# Mutating a nanobody against a DUF1836 domain-containing protein

Target, a DUF1836 domain-containing protein from a Tissierellia bacterium: MTLENIKQDLATTESVAWEYLPDLDLYLDQVVTYLSREQVQGCPEAELTPSMVNNYVKEGLLPRAKGKKYNREHLVYLRMINALKQVYNVKEIKELLEHFSLDKEPSTIYTSYLATLEKALAQVETVLDEADASDLAMQLAVQSYVYKLVSLRLLEQLTSNDK

Starting nanobody (VHH): QVQLQESGGGLVQAGGSLRLSCAASGRRFSLYSMGWFRQAPGKEREFVATISRSGGNTYYTDSVKGRFTISRDNAKNTVYLQMNSLKPDDTAVYYCAATMFFSRSSGDEGYYYYWGQGTQVTVSS

Computed backbone of the complex, before any changes:
Amino acid sequence: MTLENIKQDLATTESVAWEYLPDLDLYLDQVVTYLSREQVQGCPEAELTPSMVNNYVKEGLLPRAKGKKYNREHLVYLRMINALKQVYNVKEIKELLEHFSLDKEPSTIYTSYLATLEKALAQVETVLDEADASDLAMQLAVQSYVYKLVSLRLLEQLTSNDK
Amino acid sequence: QVQLQESGGGLVQAGGSLRLSCAASGRRFSLYSMGWFRQAPGKEREFVATISRSGGNTYYTDSVKGRFTISRDNAKNTVYLQMNSLKPDDTAVYYCAATMFFSRSSGDEGYYYYWGQGTQVTVSS
Repeated sequence: MTLENIKQDLATTESVAWEYLPDLDLYLDQVVTYLSREQVQGCPEAELTPSMVNNYVKEGLLPRAKGKKYNREHLVYLRMINALKQVYNVKEIKELLEHFSLDKEPSTIYTSYLATLEKALAQVETVLDEADASDLAMQLAVQSYVYKLVSLRLLEQLTSNDK
Repeated sequence: QVQLQESGGGLVQAGGSLRLSCAASGRRFSLYSMGWFRQAPGKEREFVATISRSGGNTYYTDSVKGRFTISRDNAKNTVYLQMNSLKPDDTAVYYCAATMFFSRSSGDEGYYYYWGQGTQVTVSS
């Protein structure tokens, strides 16, 4: 029952394609409201606040608003930041995005991110069929640790070449 | 942190040419997209050109297309703006800028986090 519910939640998660992101300028409160509705179903809500967005701009993770308004490109970066903050700190997110976004338009960045996310979701679904819930929870926790470790090591190699 | 310094400005007759240079110091120059902006007296600063980290993609404001060429040399930590067929309307202080972001619509100053001090270009009729 619990594993089947998780599997169904993952299967019904819909990611909004670039073409369907709001292509209009939004005030900060509208941005926050919009992104709160676009989260993976069944996962704890990752709160995005106006002050967090302002901090991301200050730290250089997000372009500055034009006339206090945010556009589709801002939504792309914020969606990725909001997911990645569950795993990485601000400095790590900045380094990851700098290399991931190299010489790409925001639409290409977002489409590539969504493809990666969809692949990861599909992979997790296959694991949900194979173990009891308590063992599976530990397995996924350990896998998350190992994936983060390898991801950070790859990032270190990339940044060491910036000399 | 990257620090930027423009050079190559000056006085030139209409129809003439100038090449602006922007020397970057500090780390990570090759990871930044670079841009040129300009500010004429009494006007807001406006976008001129941008170039991707690798140099493979460039964008220009309409008024300079075909006349200006942005380029970069990552080995020398330098970005260039070749300005040909100069017009009096090109008179401005020209600024070099750097960002981690790159987009076809990145003519917005909000994309650029590091700025030089500017170099004056004056085009006489």

Both chains are numbered sequentially, without an antibody numbering scheme. At the start, the binder's CDR3 lies along target Gly60 to Arg64 and reaches Glu73, Tyr77 and Leu97. CDR2 meets the target's Leu102 to Glu105 loop, and CDR1 touches target Asp162. All structures and binding outcomes here are computed predictions, untested by experiment.

## Round 1: Leu31→Ile + Ser52→Ile + Tyr59→Val

The predicted binding outlook for Leu31→Ile + Ser52→Ile + Tyr59→Val is negative. In the starting design, binder Leu31 rests against target Asp162, Ser52 grazes Asp103, and Tyr59 hydrogen-bonds to Glu105. Valine cannot make that bond, but the variant has no reliable placement and the mutations cannot be judged separately.

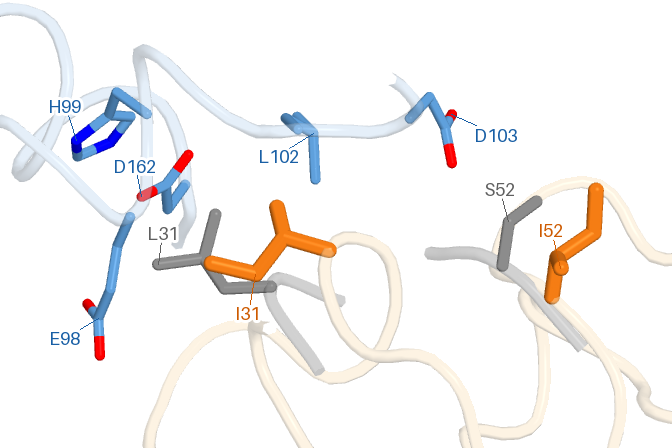
Leu31→Ile and Ser52→Ile near target Asp103 and Asp162, with old side chains in gray, new ones in orange and target residues in blue. Throughout, dashed lines are the polar contacts of just the one model drawn; the text goes by what most predictions agree on, which may be fewer bonds.

## Round 2: Arg53→Lys + Arg104→Ser + Ser105→Glu

The Arg53→Lys + Arg104→Ser + Ser105→Glu form is predicted to grip the target less tightly. Binder Arg53 bonds to the backbone of target Glu98, Arg104 lies against Glu105, and Ser105 bonds to Glu73. The new pose is uncertain, though removing a positive charge and adding a negative one plausibly suits this acidic surface poorly.

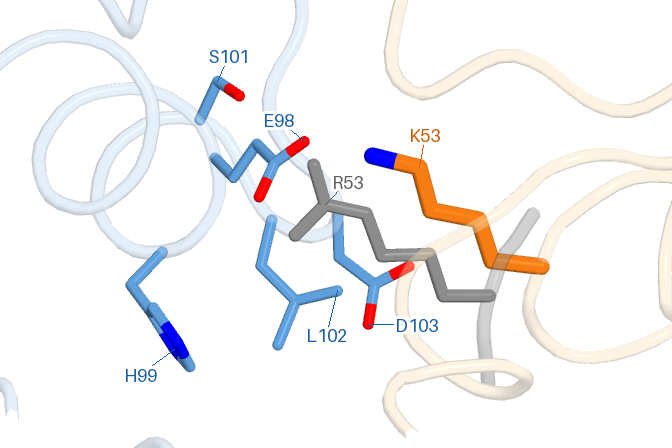
Arg53→Lys beside target Glu98, Leu102 and Asp103.

## Round 3: Phe101→Met

The computed effect of Phe101→Met on binding is strongly negative. The binder's Phe101 ring, in CDR3, nestles against target Gly60, Leu61, Leu62, Pro63 and Tyr77. Methionine yields no dependable pose, suggesting that a flexible hydrophobic chain is a poor substitute for a flat ring here.

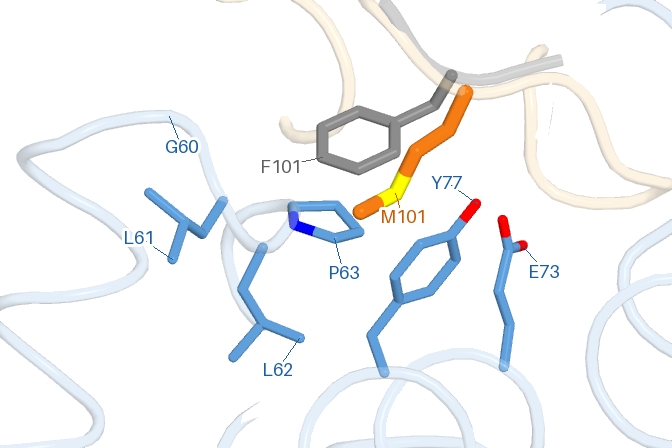
Phe101→Met among target Leu61, Pro63 and Tyr77.

## Round 4: Leu31→Lys + Tyr111→Val + Tyr113→Asn

With Leu31→Lys + Tyr111→Val + Tyr113→Asn, the binder's modelled hold loosens greatly. Binder Tyr111 covers target Pro63 and bonds to Glu73, while Tyr113 bonds to the backbone of Val57 and Leu62. Losing both rings may explain the unsettled pose, but the lysine facing target Asp162 could also contribute.

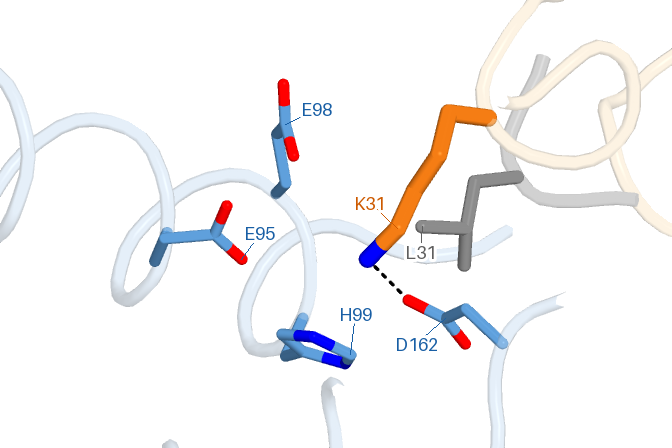
Leu31→Lys near target Glu95, Glu98 and Asp162.

## Round 5: Leu31→Ile + Ser54→Pro + Phe101→Leu

The Leu31→Ile + Ser54→Pro + Phe101→Leu variant's affinity is estimated to be far lower than that of the running best. Binder Ser54 bonds to target Asp103 through both backbone and side chain, and proline has neither an amide hydrogen nor a hydroxyl. Leucine also removes the ring at 101. With no trustworthy pose, the individual costs remain unknown.

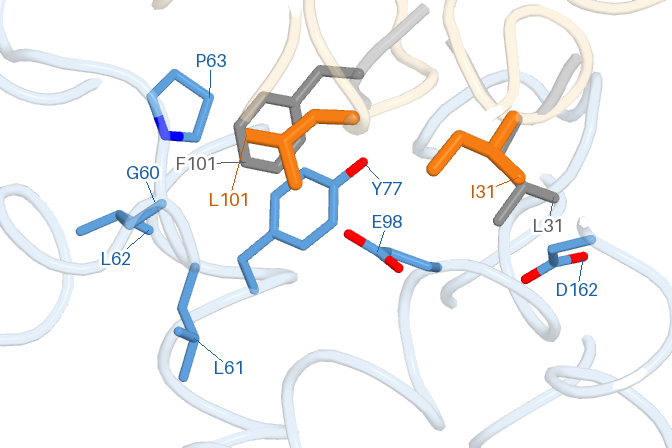
Phe101→Leu and Leu31→Ile laid onto the earlier design's pose, near target Pro63, Tyr77 and Asp162.

## Round 6: Phe101→Trp

For Phe101→Trp, the predicted outlook is negative. Tryptophan keeps an aromatic ring at the binder position facing target Pro63 and Tyr77, yet this variant cannot be placed with confidence. The contacts do not explain the decline.

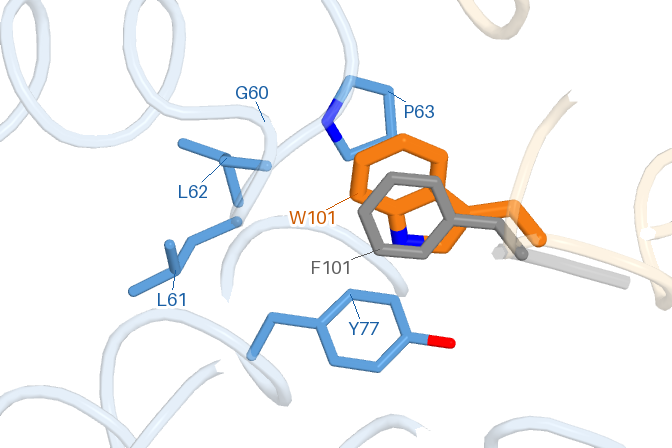
Phe101→Trp beside target Leu61, Pro63 and Tyr77.

## Round 7: Asp108→Asn

The Asp108→Asn form is expected to grip about as tightly as the running best. Binder Asp108, in CDR3, only brushes target Lys66, and asparagine sits more closely against it. The charge here seems to matter little, and the mutation is not kept.

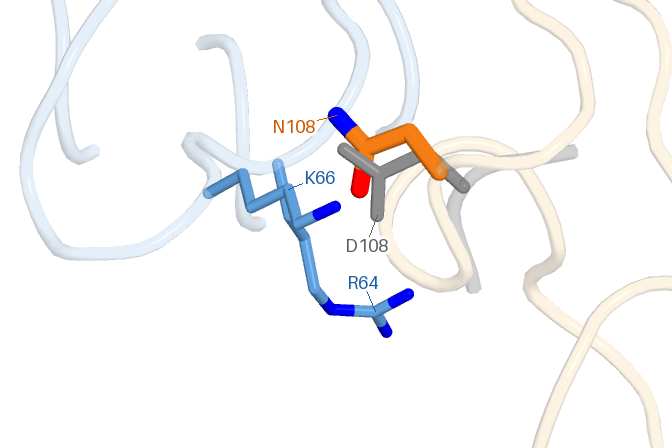
Asp108→Asn near target Arg64 and Lys66.

## Round 8: Arg104→Ala

The effect of Arg104→Ala on binding is predicted to be negative. Binder Arg104 leans on target Glu105, and the alanine variant's position is uncertain. A long, positive side chain probably complements this acidic loop better than a methyl group.

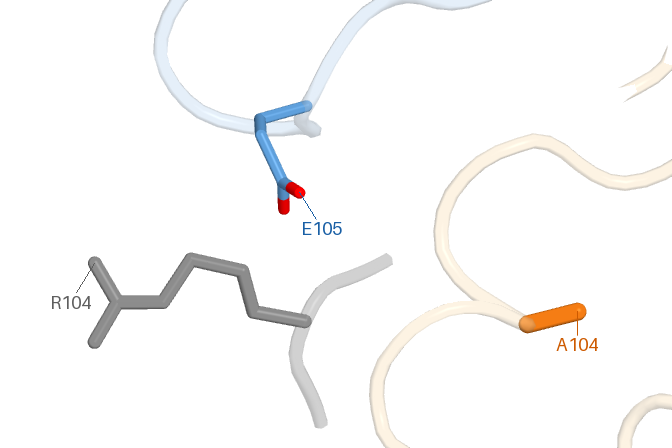
Arg104→Ala laid onto the earlier design's pose, beside target Glu105.

## Round 9: Leu31→Val

With Leu31→Val, the predicted hold loosens. Binder Leu31 touches target Asp162, whereas the valine variant finds no convincing pose. The shorter, β-branched side chain may lose reach or alter the shape of CDR1.

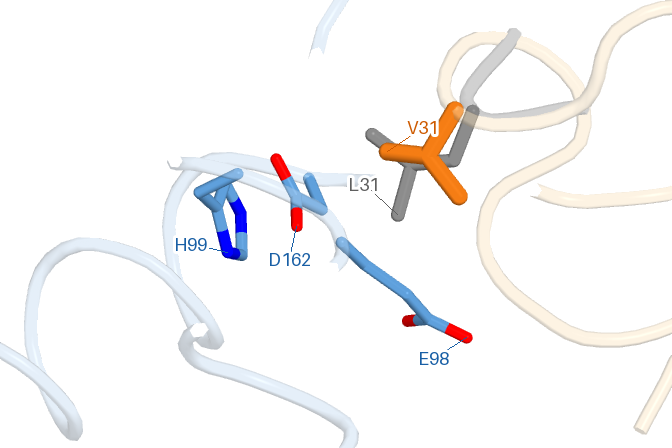
Leu31→Val near target Glu98, His99 and Asp162.

## Round 10: Phe102→Ala

The affinity of the Phe102→Ala variant is estimated to fall far below that of the running best. Binder Phe102 only skims target Lys104, Glu105 and Pro106, too lightly to explain the loss of a reliable pose. Its ring may instead support the conformation of CDR3.

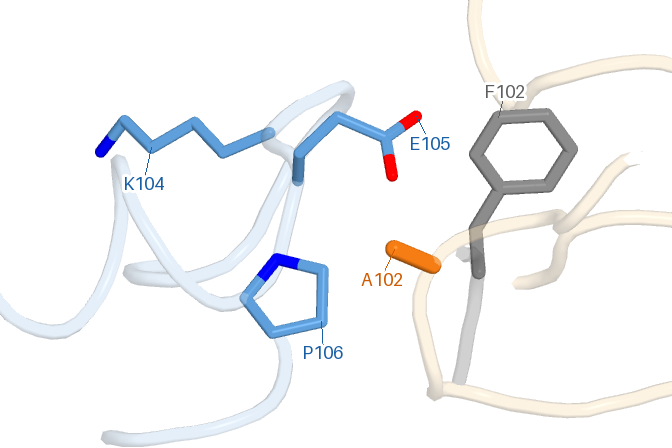
Phe102→Ala beside target Lys104, Glu105 and Pro106.

## Round 11: Tyr112→Gly

The computed outlook for Tyr112→Gly is strongly negative. Binder Tyr112 bonds to target Arg64 through its backbone, which glycine could also do. The pose nevertheless becomes uncertain, perhaps because trading a large ring for glycine leaves CDR3 too flexible.

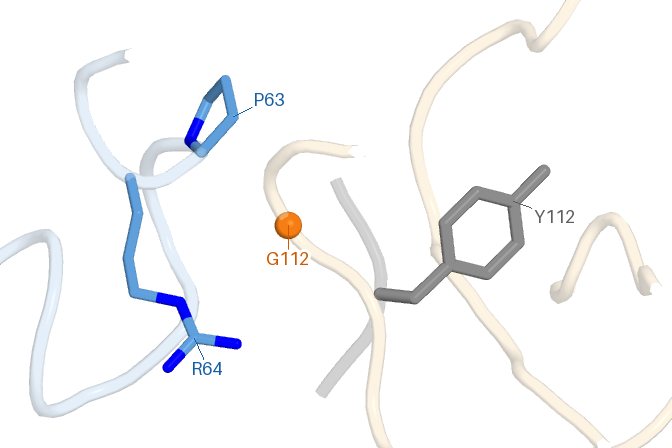
Tyr112→Gly near target Pro63 and Arg64.

## Round 12: Phe101→Val

The Phe101→Val form is predicted to grip far less tightly, and its placement is unreliable. Valine is probably too small to span target Leu61, Pro63 and Tyr77 as the binder's phenylalanine does. Like methionine, it suggests that hydrophobicity alone is insufficient here.

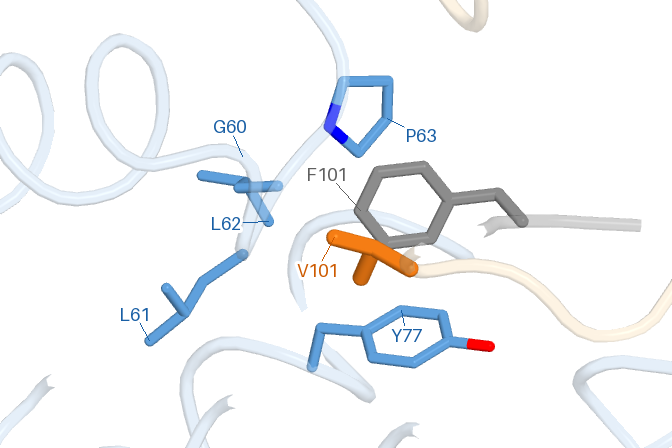
Phe101→Val facing target Leu61, Pro63 and Tyr77.

## Round 13: Ser105→Arg

The modelled effect of Ser105→Arg on binding is positive. The binder gives up serine's hydrogen bond to target Glu73, and arginine extends to Asn71. Binder Met100 gains contact with target Leu61, and Tyr113 with Val57, although binder Arg27 approaches the like-charged target Lys163. Greater reach and a positive charge near Glu73 plausibly help. This variant becomes the running best.

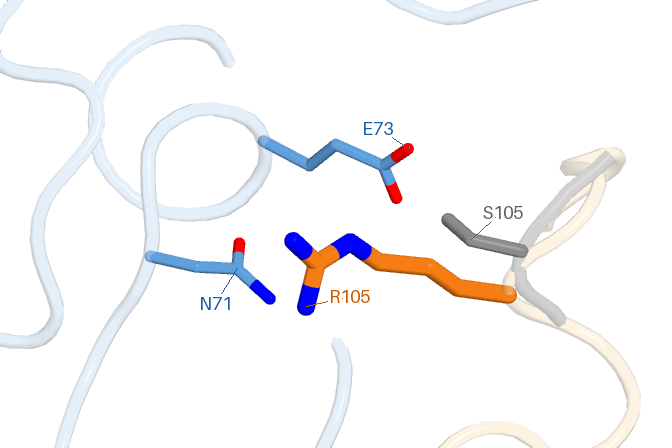
Ser105→Arg beside target Asn71 and Glu73.

## Round 14: Arg53→Lys + Phe101→Trp + Tyr113→His

With Arg53→Lys + Phe101→Trp + Tyr113→His, the predicted hold tightens greatly. Binder Trp101 retains phenylalanine's contacts with target Pro63 and Tyr77, reaches Leu97, Ser101 and Ile109, and bonds to the Leu61 backbone, as its indole NH allows. Lys53 keeps arginine's hydrogen bonds and adds one to the target's Leu102 backbone. His113 touches only target Gly60, giving up tyrosine's bonds to Val57 and Leu62, and binder Tyr112 loses its bond to Arg64.

Tryptophan's fuller fit is a tempting explanation, but alone it fared worse in the starting design. The gain belongs to the combination, made with Arg105 present, and all three mutations are carried forward.

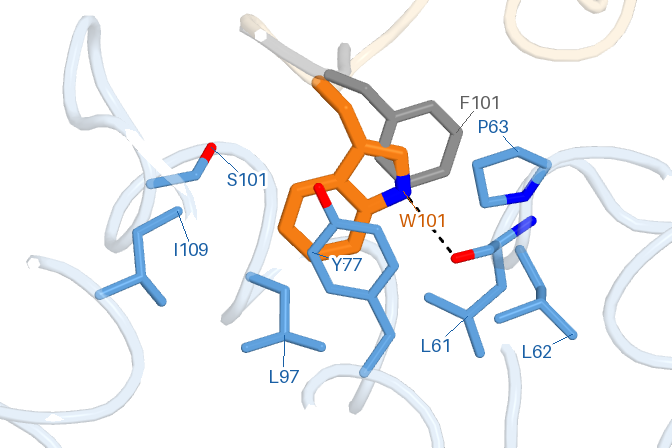
Phe101→Trp among target Leu61, Pro63, Tyr77, Leu97 and Ile109.

## Round 15: Arg104→Glu + Gly110→Asp + Tyr111→Trp

Estimated affinity for Arg104→Glu + Gly110→Asp + Tyr111→Trp is far lower than that of the running best. Binder Asp110 keeps glycine's backbone bond to target Arg64 and adds a salt bridge. Trp111 spreads over Pro63, Glu73, His74 and Tyr77 but loses tyrosine's hydrogen bond to Glu73. Position 104, formerly grazing target Glu105, now brings an acid close to Glu73.

Binder Ser52, Ser103 and Arg105 also lose contact with target Asp103, Pro106 and Asn71, respectively. Repulsion and a shifted loop may outweigh the new contacts, though no single mutation can be blamed.

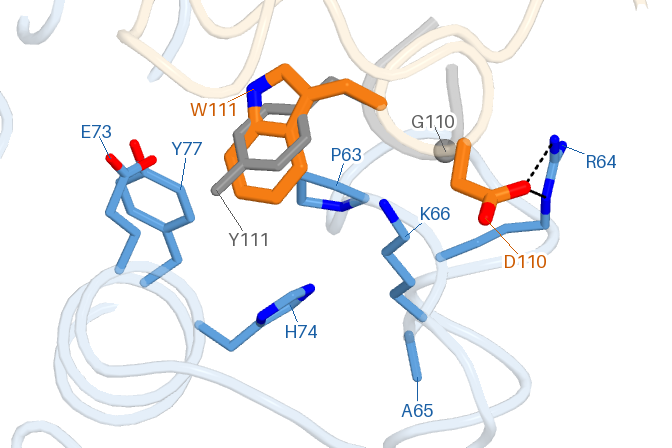
Tyr111→Trp and Gly110→Asp near target Pro63, Arg64, Glu73 and Tyr77.

## Round 16: Arg105→Ser

The predicted outlook for the reversion Arg105→Ser is negative. In the running best, binder Arg105 lies against target Asn71 and forms a salt bridge with Glu73, which serine scarcely reaches. Binder Ser52 also loses its bond to target Asp103. Arginine is thus favored over serine in both backgrounds, and it stays.

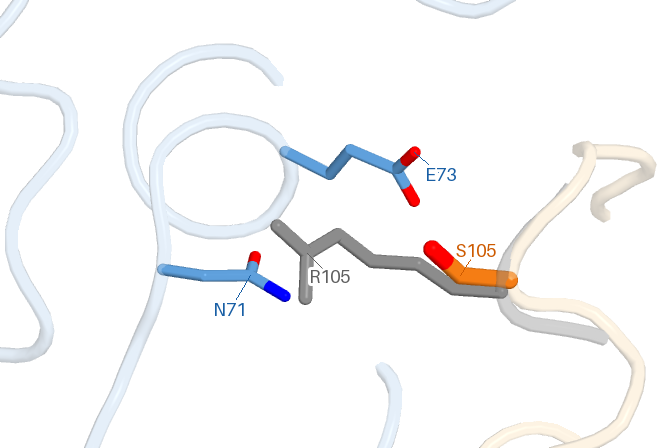
Arg105→Ser beside target Asn71 and Glu73.

## Round 17: Lys53→Gln

The Lys53→Gln form is predicted to grip more tightly. Binder Lys53 bonds to target Ser101 and the backbone of Glu98 and Leu102. Glutamine gives these up, stays against Leu102, and engages Asp103 more closely, adding a bond to its backbone. A neutral amide may suit this loop because it is cheaper to shield from water than a charge, though the contacts alone do not settle this. The mutation is kept.

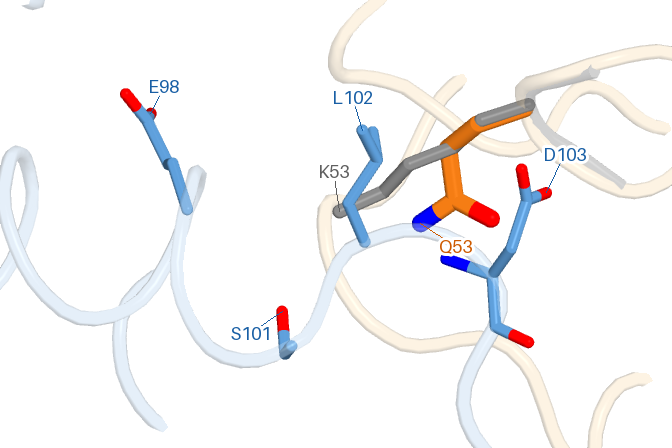
Lys53→Gln beside target Glu98, Ser101, Leu102 and Asp103.

## The resulting design

The best design overall carries Arg53→Gln + Phe101→Trp + Ser105→Arg + Tyr113→His. Its interface is modelled with confidence, and it is predicted to bind far better than the starting nanobody.

Final sequence: QVQLQESGGGLVQAGGSLRLSCAASGRRFSLYSMGWFRQAPGKEREFVATISQSGGNTYYTDSVKGRFTISRDNAKNTVYLQMNSLKPDDTAVYYCAATMWFSRRSGDEGYYHYWGQGTQVTVSS

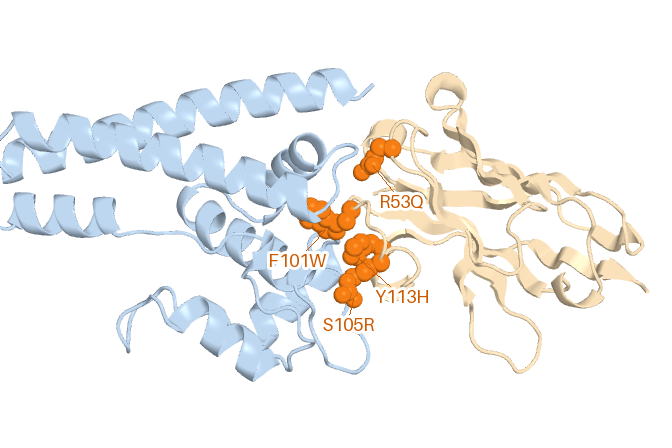
The whole final complex, with the target in pale blue, the binder in pale orange and side chains that differ from the start as orange spheres.

## What the target wants from a binder

The predictions favor an aromatic residue at binder position 101, against target Leu61, Pro63 and Tyr77, with Met100 alongside on Leu97. Tryptophan extends to target Ile109, but is favored only in a design that also changes positions 53, 105 and 113.

Around this core, they favor positive and hydrogen-bonding groups facing the target's acids. Binder Arg105 pairs with target Glu73, which also bonds to Ser103 and Tyr111. In CDR2, Gln53 and Ser54 hold target Asp103, and Tyr59 bonds to Glu105. In CDR1, Arg28 forms salt bridges with target Glu95, Glu98 and Asp162, although it was never varied.

The predictions disfavor methionine or valine at binder position 101, shortening Leu31 or Arg104, and stripping the rings from Phe102 or Tyr112, however modest their direct contacts. Acids at 104 or 105, facing target Glu73, also look best avoided, though they were tried only alongside other mutations.